# Side-chain swaps in a minibinder against an Aureimonas DUF2267 protein

The target, a DUF2267 domain-containing protein from Aureimonas: MSDLYDRLSASASLTPETAREAVGNILAFLRSQSDDPAVETMIAETPGADEAIGAAGDTEFGGGIMALGAKLMGLGLDMGQIRTVGEELVAFSKAHTDEATVSRAIASVPALAPFI

The starting design, an 86-residue minibinder: SEEKEIIKRILEKLEELKKKYDLKDAKERKILVEKVEEILETSGPEPEVRFLLKEFIESFPYLKNFEEYKKALIFLISETRYILNQ

Predicted starting complex, target first:
């Protein structure tokens, strides 16, 4: 997971702590919005994902993608940074699991499609 | 392009709504959602913008406080602007 945060520091100009919080919120959102087993497989096989989710704290996404978007902007991210985090997280997860599992997990939450 | 002009018009309307309505007032938040529904119904927006408008309409009433209402509206406007500038 440290390689991902280092990459995000370089590509999205985020502190490692902010990158971790953003990643944790995106993963918590994915878990909260989907019953597809691929989501749990993605999280289990992505190094540091459970830790990032735990560090995100109290995450309630009753307002769906709007709640996630509001939370990420509250962390200080702009729209380009949000997209970069999403893209880098997906690429990192694919490298540590497989493309089919990650693609299925993302597809199980259609609200994420415009951002990834 | 014709699509970009439609998105620009939607963005202008959303920015007007942000200026007009007090997000601390529950009645005004309800009216704001109704206006976003009108925007969705009366334009043929690009599929990404149409999707965002639908998500906003469905999600906004379930947000919990003024900061969430404000940030969600800012998110909708910012994402619409991002799509316009692609």
């Amino acid at each position: 997971m440290s390689d991902l945060y280092d990459r995000l520091s370089a590509s999205a100009s985020l502190t490692p702590e902010t990158a971790r919080e953003a990643v944790g919120n995106i993963l918590a959102f994915l878990r909260s919005q989907s019953d597809d087993p691929a989501v749990e497989t993605m999280i289990a096989e992505t190094p540091g994902a459970d830790e990032a989710i735990g560090a995100a704290g109290d995450t309630e996404f009753g307002g769906g993608i709007m709640a996630l978007g509001a939370k990420l902007m509250g962390l200080g991210l702009d729209m380009g940074q949000i997209r970069t985090v999403g893209e880098e997280l997906v690429a990192f997860s694919k490298a540590h699991t497989d493309e089919a599992t990650v693609s299925r997990a993302i597809a199980s939450v259609p609200a994420l499609a415009p951002f990834i | 392009s014709e699509e970009k002009e439609i998105i620009k018009r939607i963005l202008e309307k959303l920015e007007e709504l942000k200026k007009k309505y007090d997000l601390k007032d529950a009645k005004e938040r309800k009216i704001l959602v109704e206006k976003v529904e009108e925007i969705l119904e009366t334009s043929g927006p690009e599929p990404e913008v149409r999707f965002l408008l639908k998500e906003f309409i469905e999600s906004f009433p379930y947000l919990k406080n003024f900061e969430e209402y404000k940030k969600a509206l800012i998110f909708l406007i910012s994402e619409t602007r991002y799509i316009l500038n692609q």

The target site was mostly helical and nonpolar. Ile65, Met66, Met73, Met79, Pro114 and Phe115 lay among glycines and alanines, with Glu60 and Arg83 supplying charge. The binder met it with helices 3 and 4 and the loop between them.

All structures and binding changes here were computed, not measured. Each step made one swap in the incumbent, the best design so far.

## 1. Phe75Leu

Binder Phe75, in helix 4, lay against target Met66, Gly69, Met73, Met79 and Phe115. Carrying Phe75Leu, the binder was essentially unchanged in predicted binding, and the start remained the incumbent. Leucine kept target Met66, Met79 and Phe115, which suggested that a smaller hydrophobe could supply the essential packing.

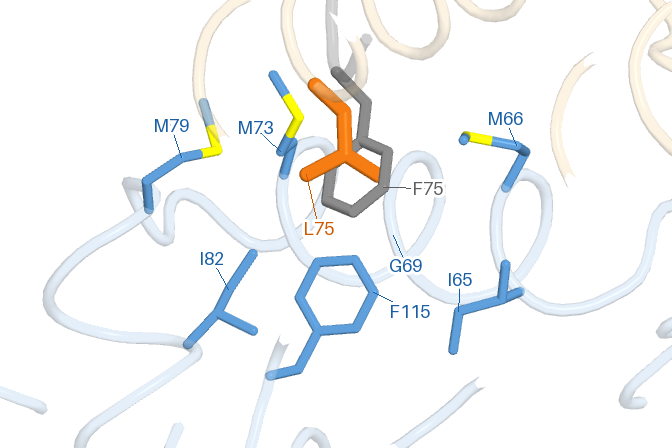
Phe75Leu, with the old side chain gray, the new one orange, and target Ile65, Met66, Gly69, Met73, Met79, Ile82 and Phe115 blue. In every panel, a dashed line is a polar contact in that particular model; the text counts only contacts that most of the models share.

## 2. Phe75Tyr

Phe75Tyr added a hydroxyl to the same binder ring among the target's methionines. The swap was predicted to reduce affinity and was dropped. The variant could not be placed reliably, perhaps because burying a hydroxyl in nonpolar surroundings cost it its hydrogen bonds to water.

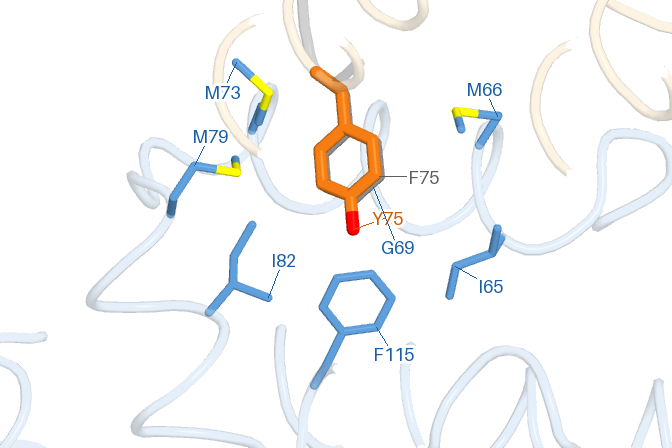
Phe75Tyr among target Met66, Met73, Met79 and Phe115.

## 3. Thr80Val

Binder Thr80, in helix 4, had no consistent contact with the target. The Thr80Val form was modelled to grip about as tightly as the incumbent and was not kept. Valine made no lasting contact either, so trading a hydroxyl for a methyl probably left the interface alone.

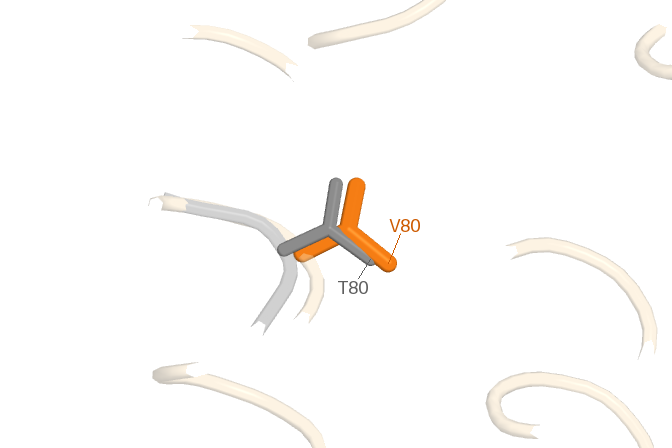
Thr80Val, with no target residue near enough to draw.

## 4. Phe51Ile

Binder Phe51, in helix 3, rested on target Ala111 and Pro114. With Phe51Ile applied, predicted binding was maintained, and the incumbent stayed. Isoleucine held only Pro114, but binder Glu48 and Leu52 now also reached that proline, and binder Glu55 reached target Ala111. These neighbours may have compensated for the missing ring.

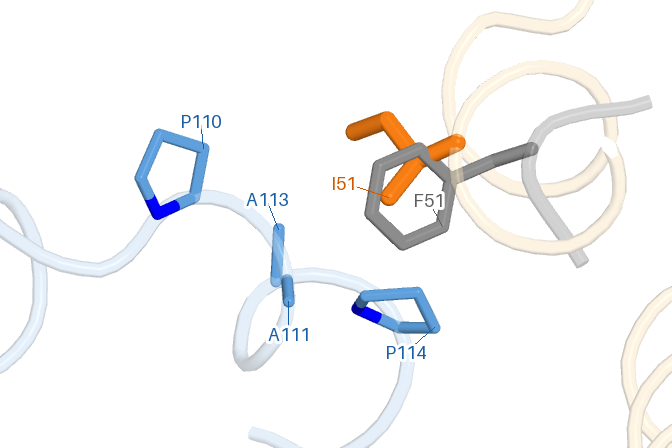
Phe51Ile beside target Pro110, Ala111, Ala113 and Pro114.

## 5. Lys71Val

Binder Lys71, in helix 4, lay across target Ala70 and Gly74. With Lys71Val, the computed association was disfavored relative to the incumbent, so lysine stayed. No dependable binding arrangement emerged. Valine branches right beside the backbone, a shape that may have suited neither the helix nor this shallow surface.

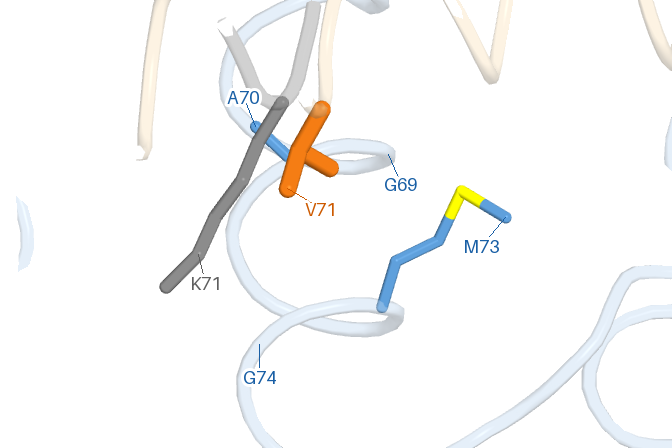
Lys71Val facing target Gly69, Ala70, Met73 and Gly74.

## 6. Glu79Pro

Binder Glu79, in helix 4, touched target Met79 and Phe115 and formed a salt bridge with target Arg83. Versus the incumbent, Glu79Pro was predicted to be the weaker binder and was set aside. Its placement was uncertain. Proline lacks the backbone NH that helical hydrogen bonding needs, and it probably distorted the helix.

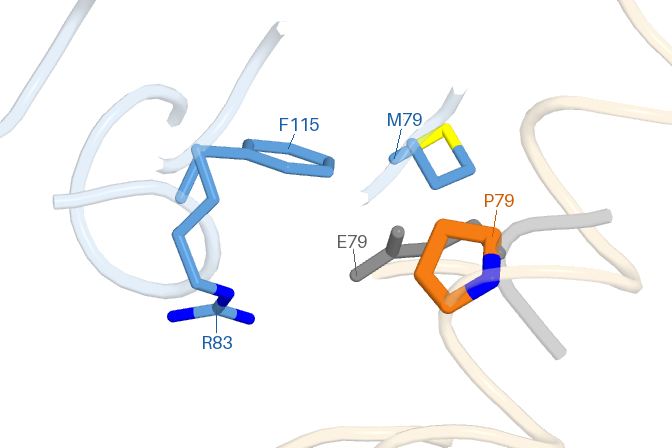
Glu79Pro near target Met79, Arg83 and Phe115.

## 7. Ala72Arg

Binder Ala72, in helix 4, only grazed target Met66 and Ala70. Carrying Ala72Arg, the binder was severely impaired in predicted binding, and alanine was retained. The complex had no trustworthy geometry. Alanine's light contact probably marked a tight space, with no room for a long, charged side chain.

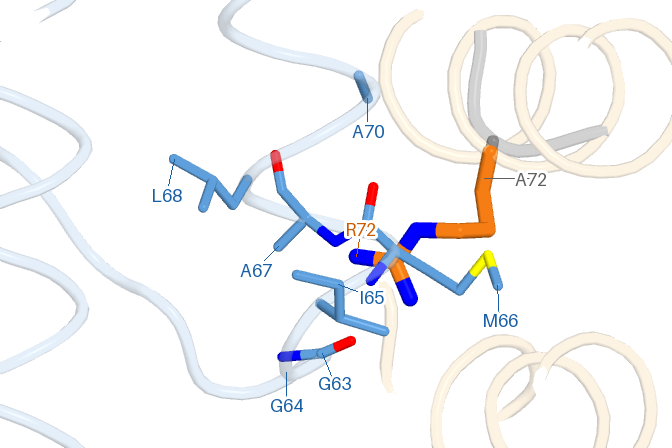
Ala72Arg laid onto the earlier design's pose, near target Ile65, Met66, Ala67 and Ala70.

## 8. Glu79Arg

Glu79Arg reversed the binder charge that paired with target Arg83, beside target Met79 and Phe115. The swap was computed to be roughly affinity-neutral and was not adopted. Arginine lost the salt bridge, kept both nonpolar contacts and hydrogen-bonded to the backbone of target Pro114.

Elsewhere, binder Glu48 replaced Phe51 against that proline, while binder Leu63 and Tyr82 left target Ala67 and Arg83, respectively. The salt bridge appeared replaceable, provided the helix and its packing survived.

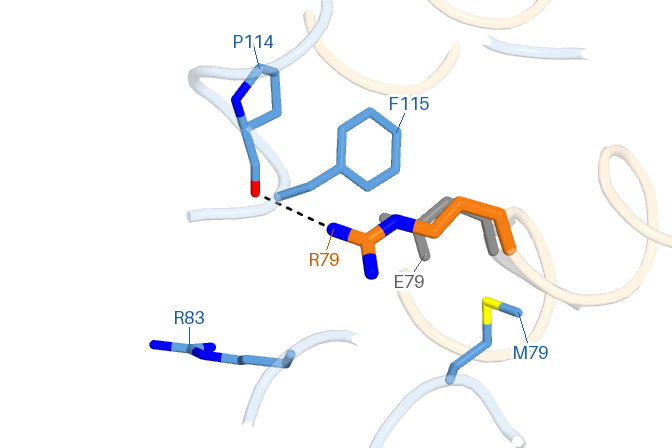
Glu79Arg with target Met79, Arg83, Pro114 and Phe115.

## 9. Ser59Leu

Binder Ser59, in helix 3, sat against target Gly63 and Met66 and hydrogen-bonded to the glycine's backbone. The Ser59Leu form was modelled to grip far less tightly and was discarded. Its contacts could not be assigned with confidence. Leucine was probably too bulky for so close an approach to the target backbone.

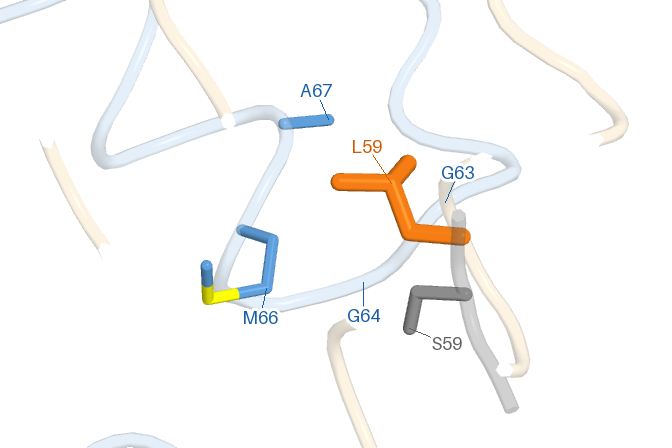
Ser59Leu beside target Gly63, Gly64, Met66 and Ala67.

## 10. Glu55Thr

Binder Glu55, in helix 3, leaned on target Ile65. With Glu55Thr applied, predicted binding was reduced, so glutamate stayed. The variant settled into no reliable position. Glutamate's methylene groups can cover a hydrophobic neighbour, and threonine, shorter and less suited to helices, may have failed to do so.

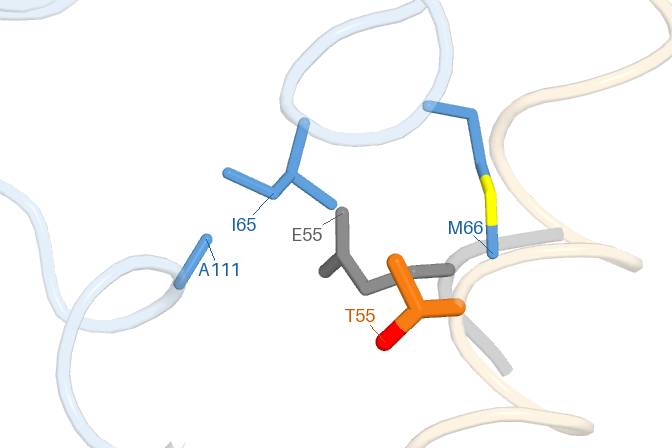
Glu55Thr near target Ile65, Met66 and Ala111.

## 11. Lys71Tyr

Lys71Tyr replaced the binder lysine lying over target Ala70 and Gly74. The computed association was strongly favored over the incumbent's, and this variant took its place. Tyrosine kept both contacts and added target Met73, although binder Phe51 slipped off target Pro114. Reaching the methionine, without valine's branching beside the backbone, plausibly contributed to the gain.

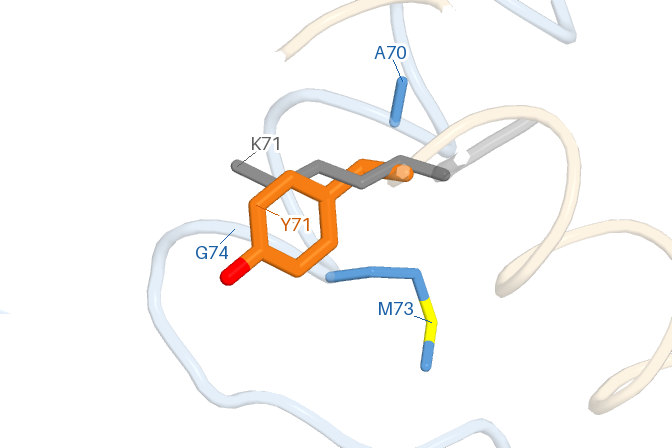
Lys71Tyr facing target Ala70, Met73 and Gly74.

## 12. Phe75Asn

Phe75Asn put a small amide in place of the binder ring that met the target's methionines and Phe115. Versus the new incumbent, it was predicted to be much the weaker binder and was rejected. No convincing complex was obtained. Asparagine is close to leucine in size, so its polarity was the likelier problem.

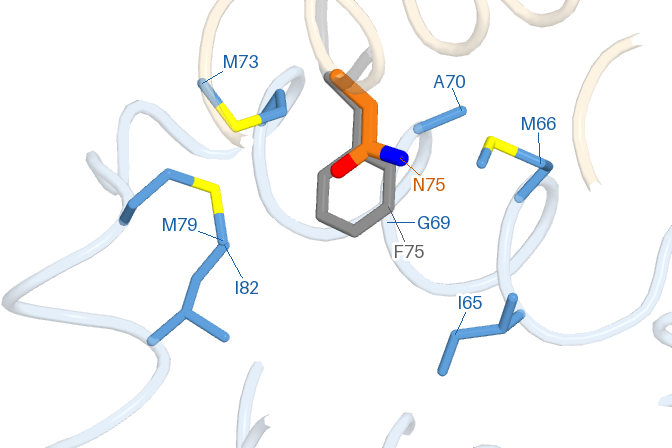
Phe75Asn laid onto the earlier design's pose, among target Ile65, Met66, Met73 and Met79.

## 13. Phe75Glu

Phe75Glu brought a negative charge to the same nonpolar target patch. Carrying it, the binder was greatly impaired in predicted binding, and phenylalanine stayed. The binding geometry was again unresolved. Stripping water from a carboxylate is expensive, and the methionines presumably offered little in return.

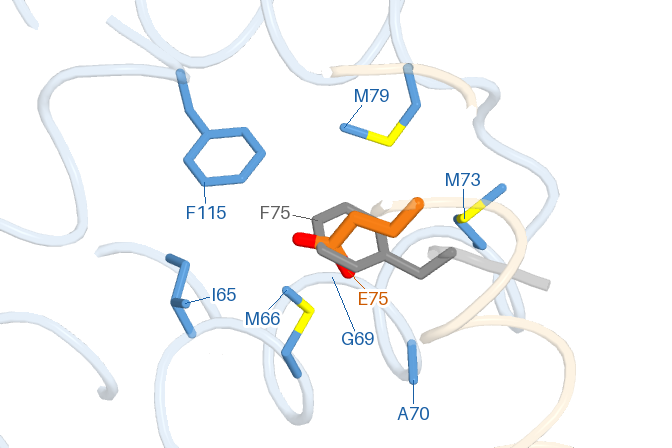
Phe75Glu among target Met66, Met73, Met79 and Phe115.

## 14. Ile74Lys

In the incumbent, binder Ile74 of helix 4 merely brushed target Met73. Ile74Lys was predicted to enhance affinity and was carried forward with Tyr71. Lysine made fuller contact with that methionine. With no salt bridge appearing, the benefit may have come from the reach of its flexible hydrocarbon stem.

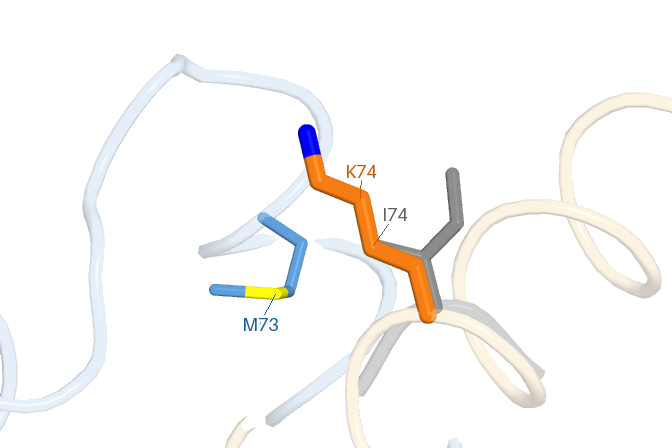
Ile74Lys beside target Met73.

## 15. Tyr82Asp

Binder Tyr82, in helix 4, now covered target Met79 and Arg83. The Tyr82Asp form was modelled to grip far less tightly and was dropped. Aspartate still touched Met79 and even formed a salt bridge with Arg83, so the contacts alone did not explain the loss. Possibly an ion pair competing with water was worth less than the ring's broad surface.

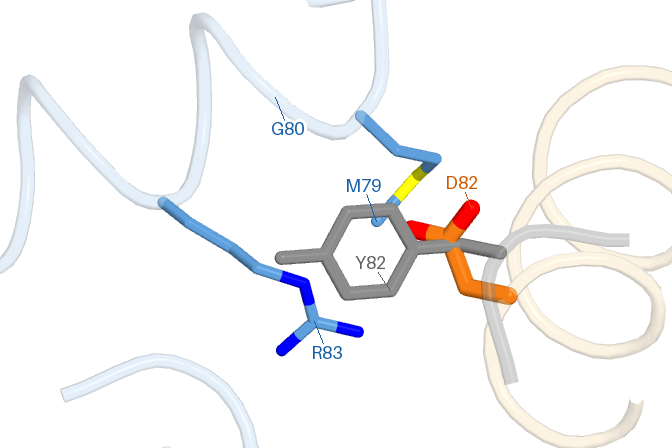
Tyr82Asp with target Met79, Gly80 and Arg83.

## 16. Ser59Gly

Binder Ser59 still touched target Gly63 and Met66, though without its earlier hydrogen bond. With Ser59Gly applied, predicted binding was enhanced, and the variant became the incumbent. Glycine only skimmed Gly63, while binder Phe75 gained target Ile65 and binder Leu52 lost target Met66. Together with the leucine result, this suggested that less bulk here let the surfaces fit better.

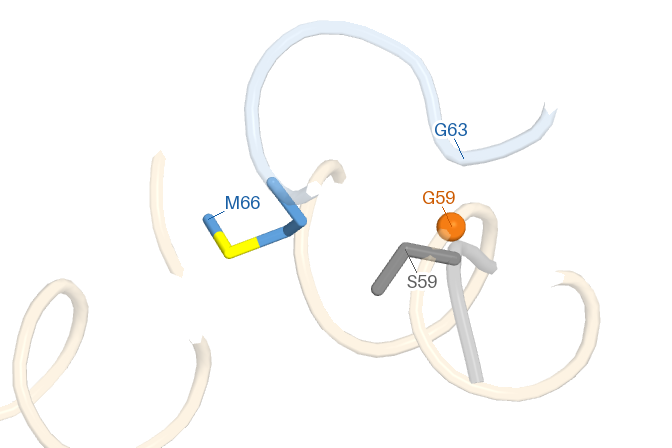
Ser59Gly beside target Gly63 and Met66.

## 17. Tyr71Asp

Binder Tyr71 spanned target Ala70, Met73 and Gly74. Versus the incumbent, Tyr71Asp was predicted to be about an equally good binder, so tyrosine stayed. Aspartate kept Ala70 and Met73 but not Gly74, and binder Ser78 lost target Met73. In this background the ring seemed dispensable, perhaps because position 71 still reached the methionine.

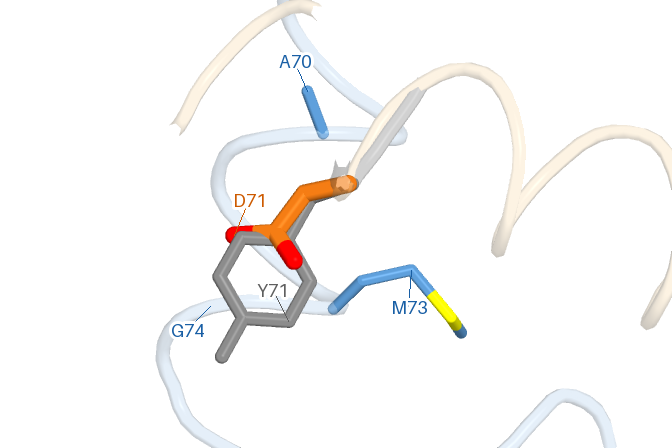
Tyr71Asp facing target Ala70, Met73 and Gly74.

## The final design and what the target wanted

The best design was Ser59Gly/Lys71Tyr/Ile74Lys. It was predicted to bind far better than the start, with a confidently modelled interface.

Its sequence: SEEKEIIKRILEKLEELKKKYDLKDAKERKILVEKVEEILETSGPEPEVRFLLKEFIEGFPYLKNFEEYKYALKFLISETRYILNQ

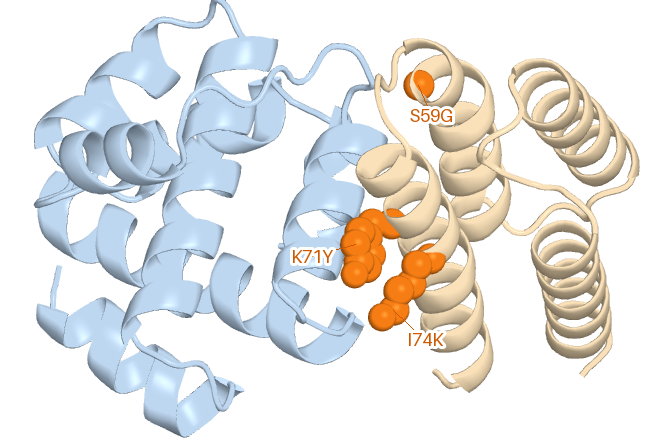
The final complex, with the target pale blue, the binder pale orange and the side chains that differ from the start as orange spheres.

The predictions favored a nonpolar side chain at binder position 75, set against target Met66, Met79 and Phe115. Phenylalanine or leucine served, whereas a hydroxyl, amide or charge was penalized. Around it, they favored contact with target Met73 from position 71 (tyrosine, or aspartate in the final background) and from lysine at 74. Over target Met79 and Arg83, they strongly preferred tyrosine to aspartate at binder position 82.

Where the chains came close, the predictions favored small binder residues: glycine at 59 and alanine at 72. They tolerated isoleucine at 51, either glutamate or arginine at 79, and valine at 80. They argued against bulk at 59 or 72, proline at 79, threonine at 55 and valine at 71. Overall, close nonpolar fit appeared to count for more in predicted binding than pairing a charge with target Arg83.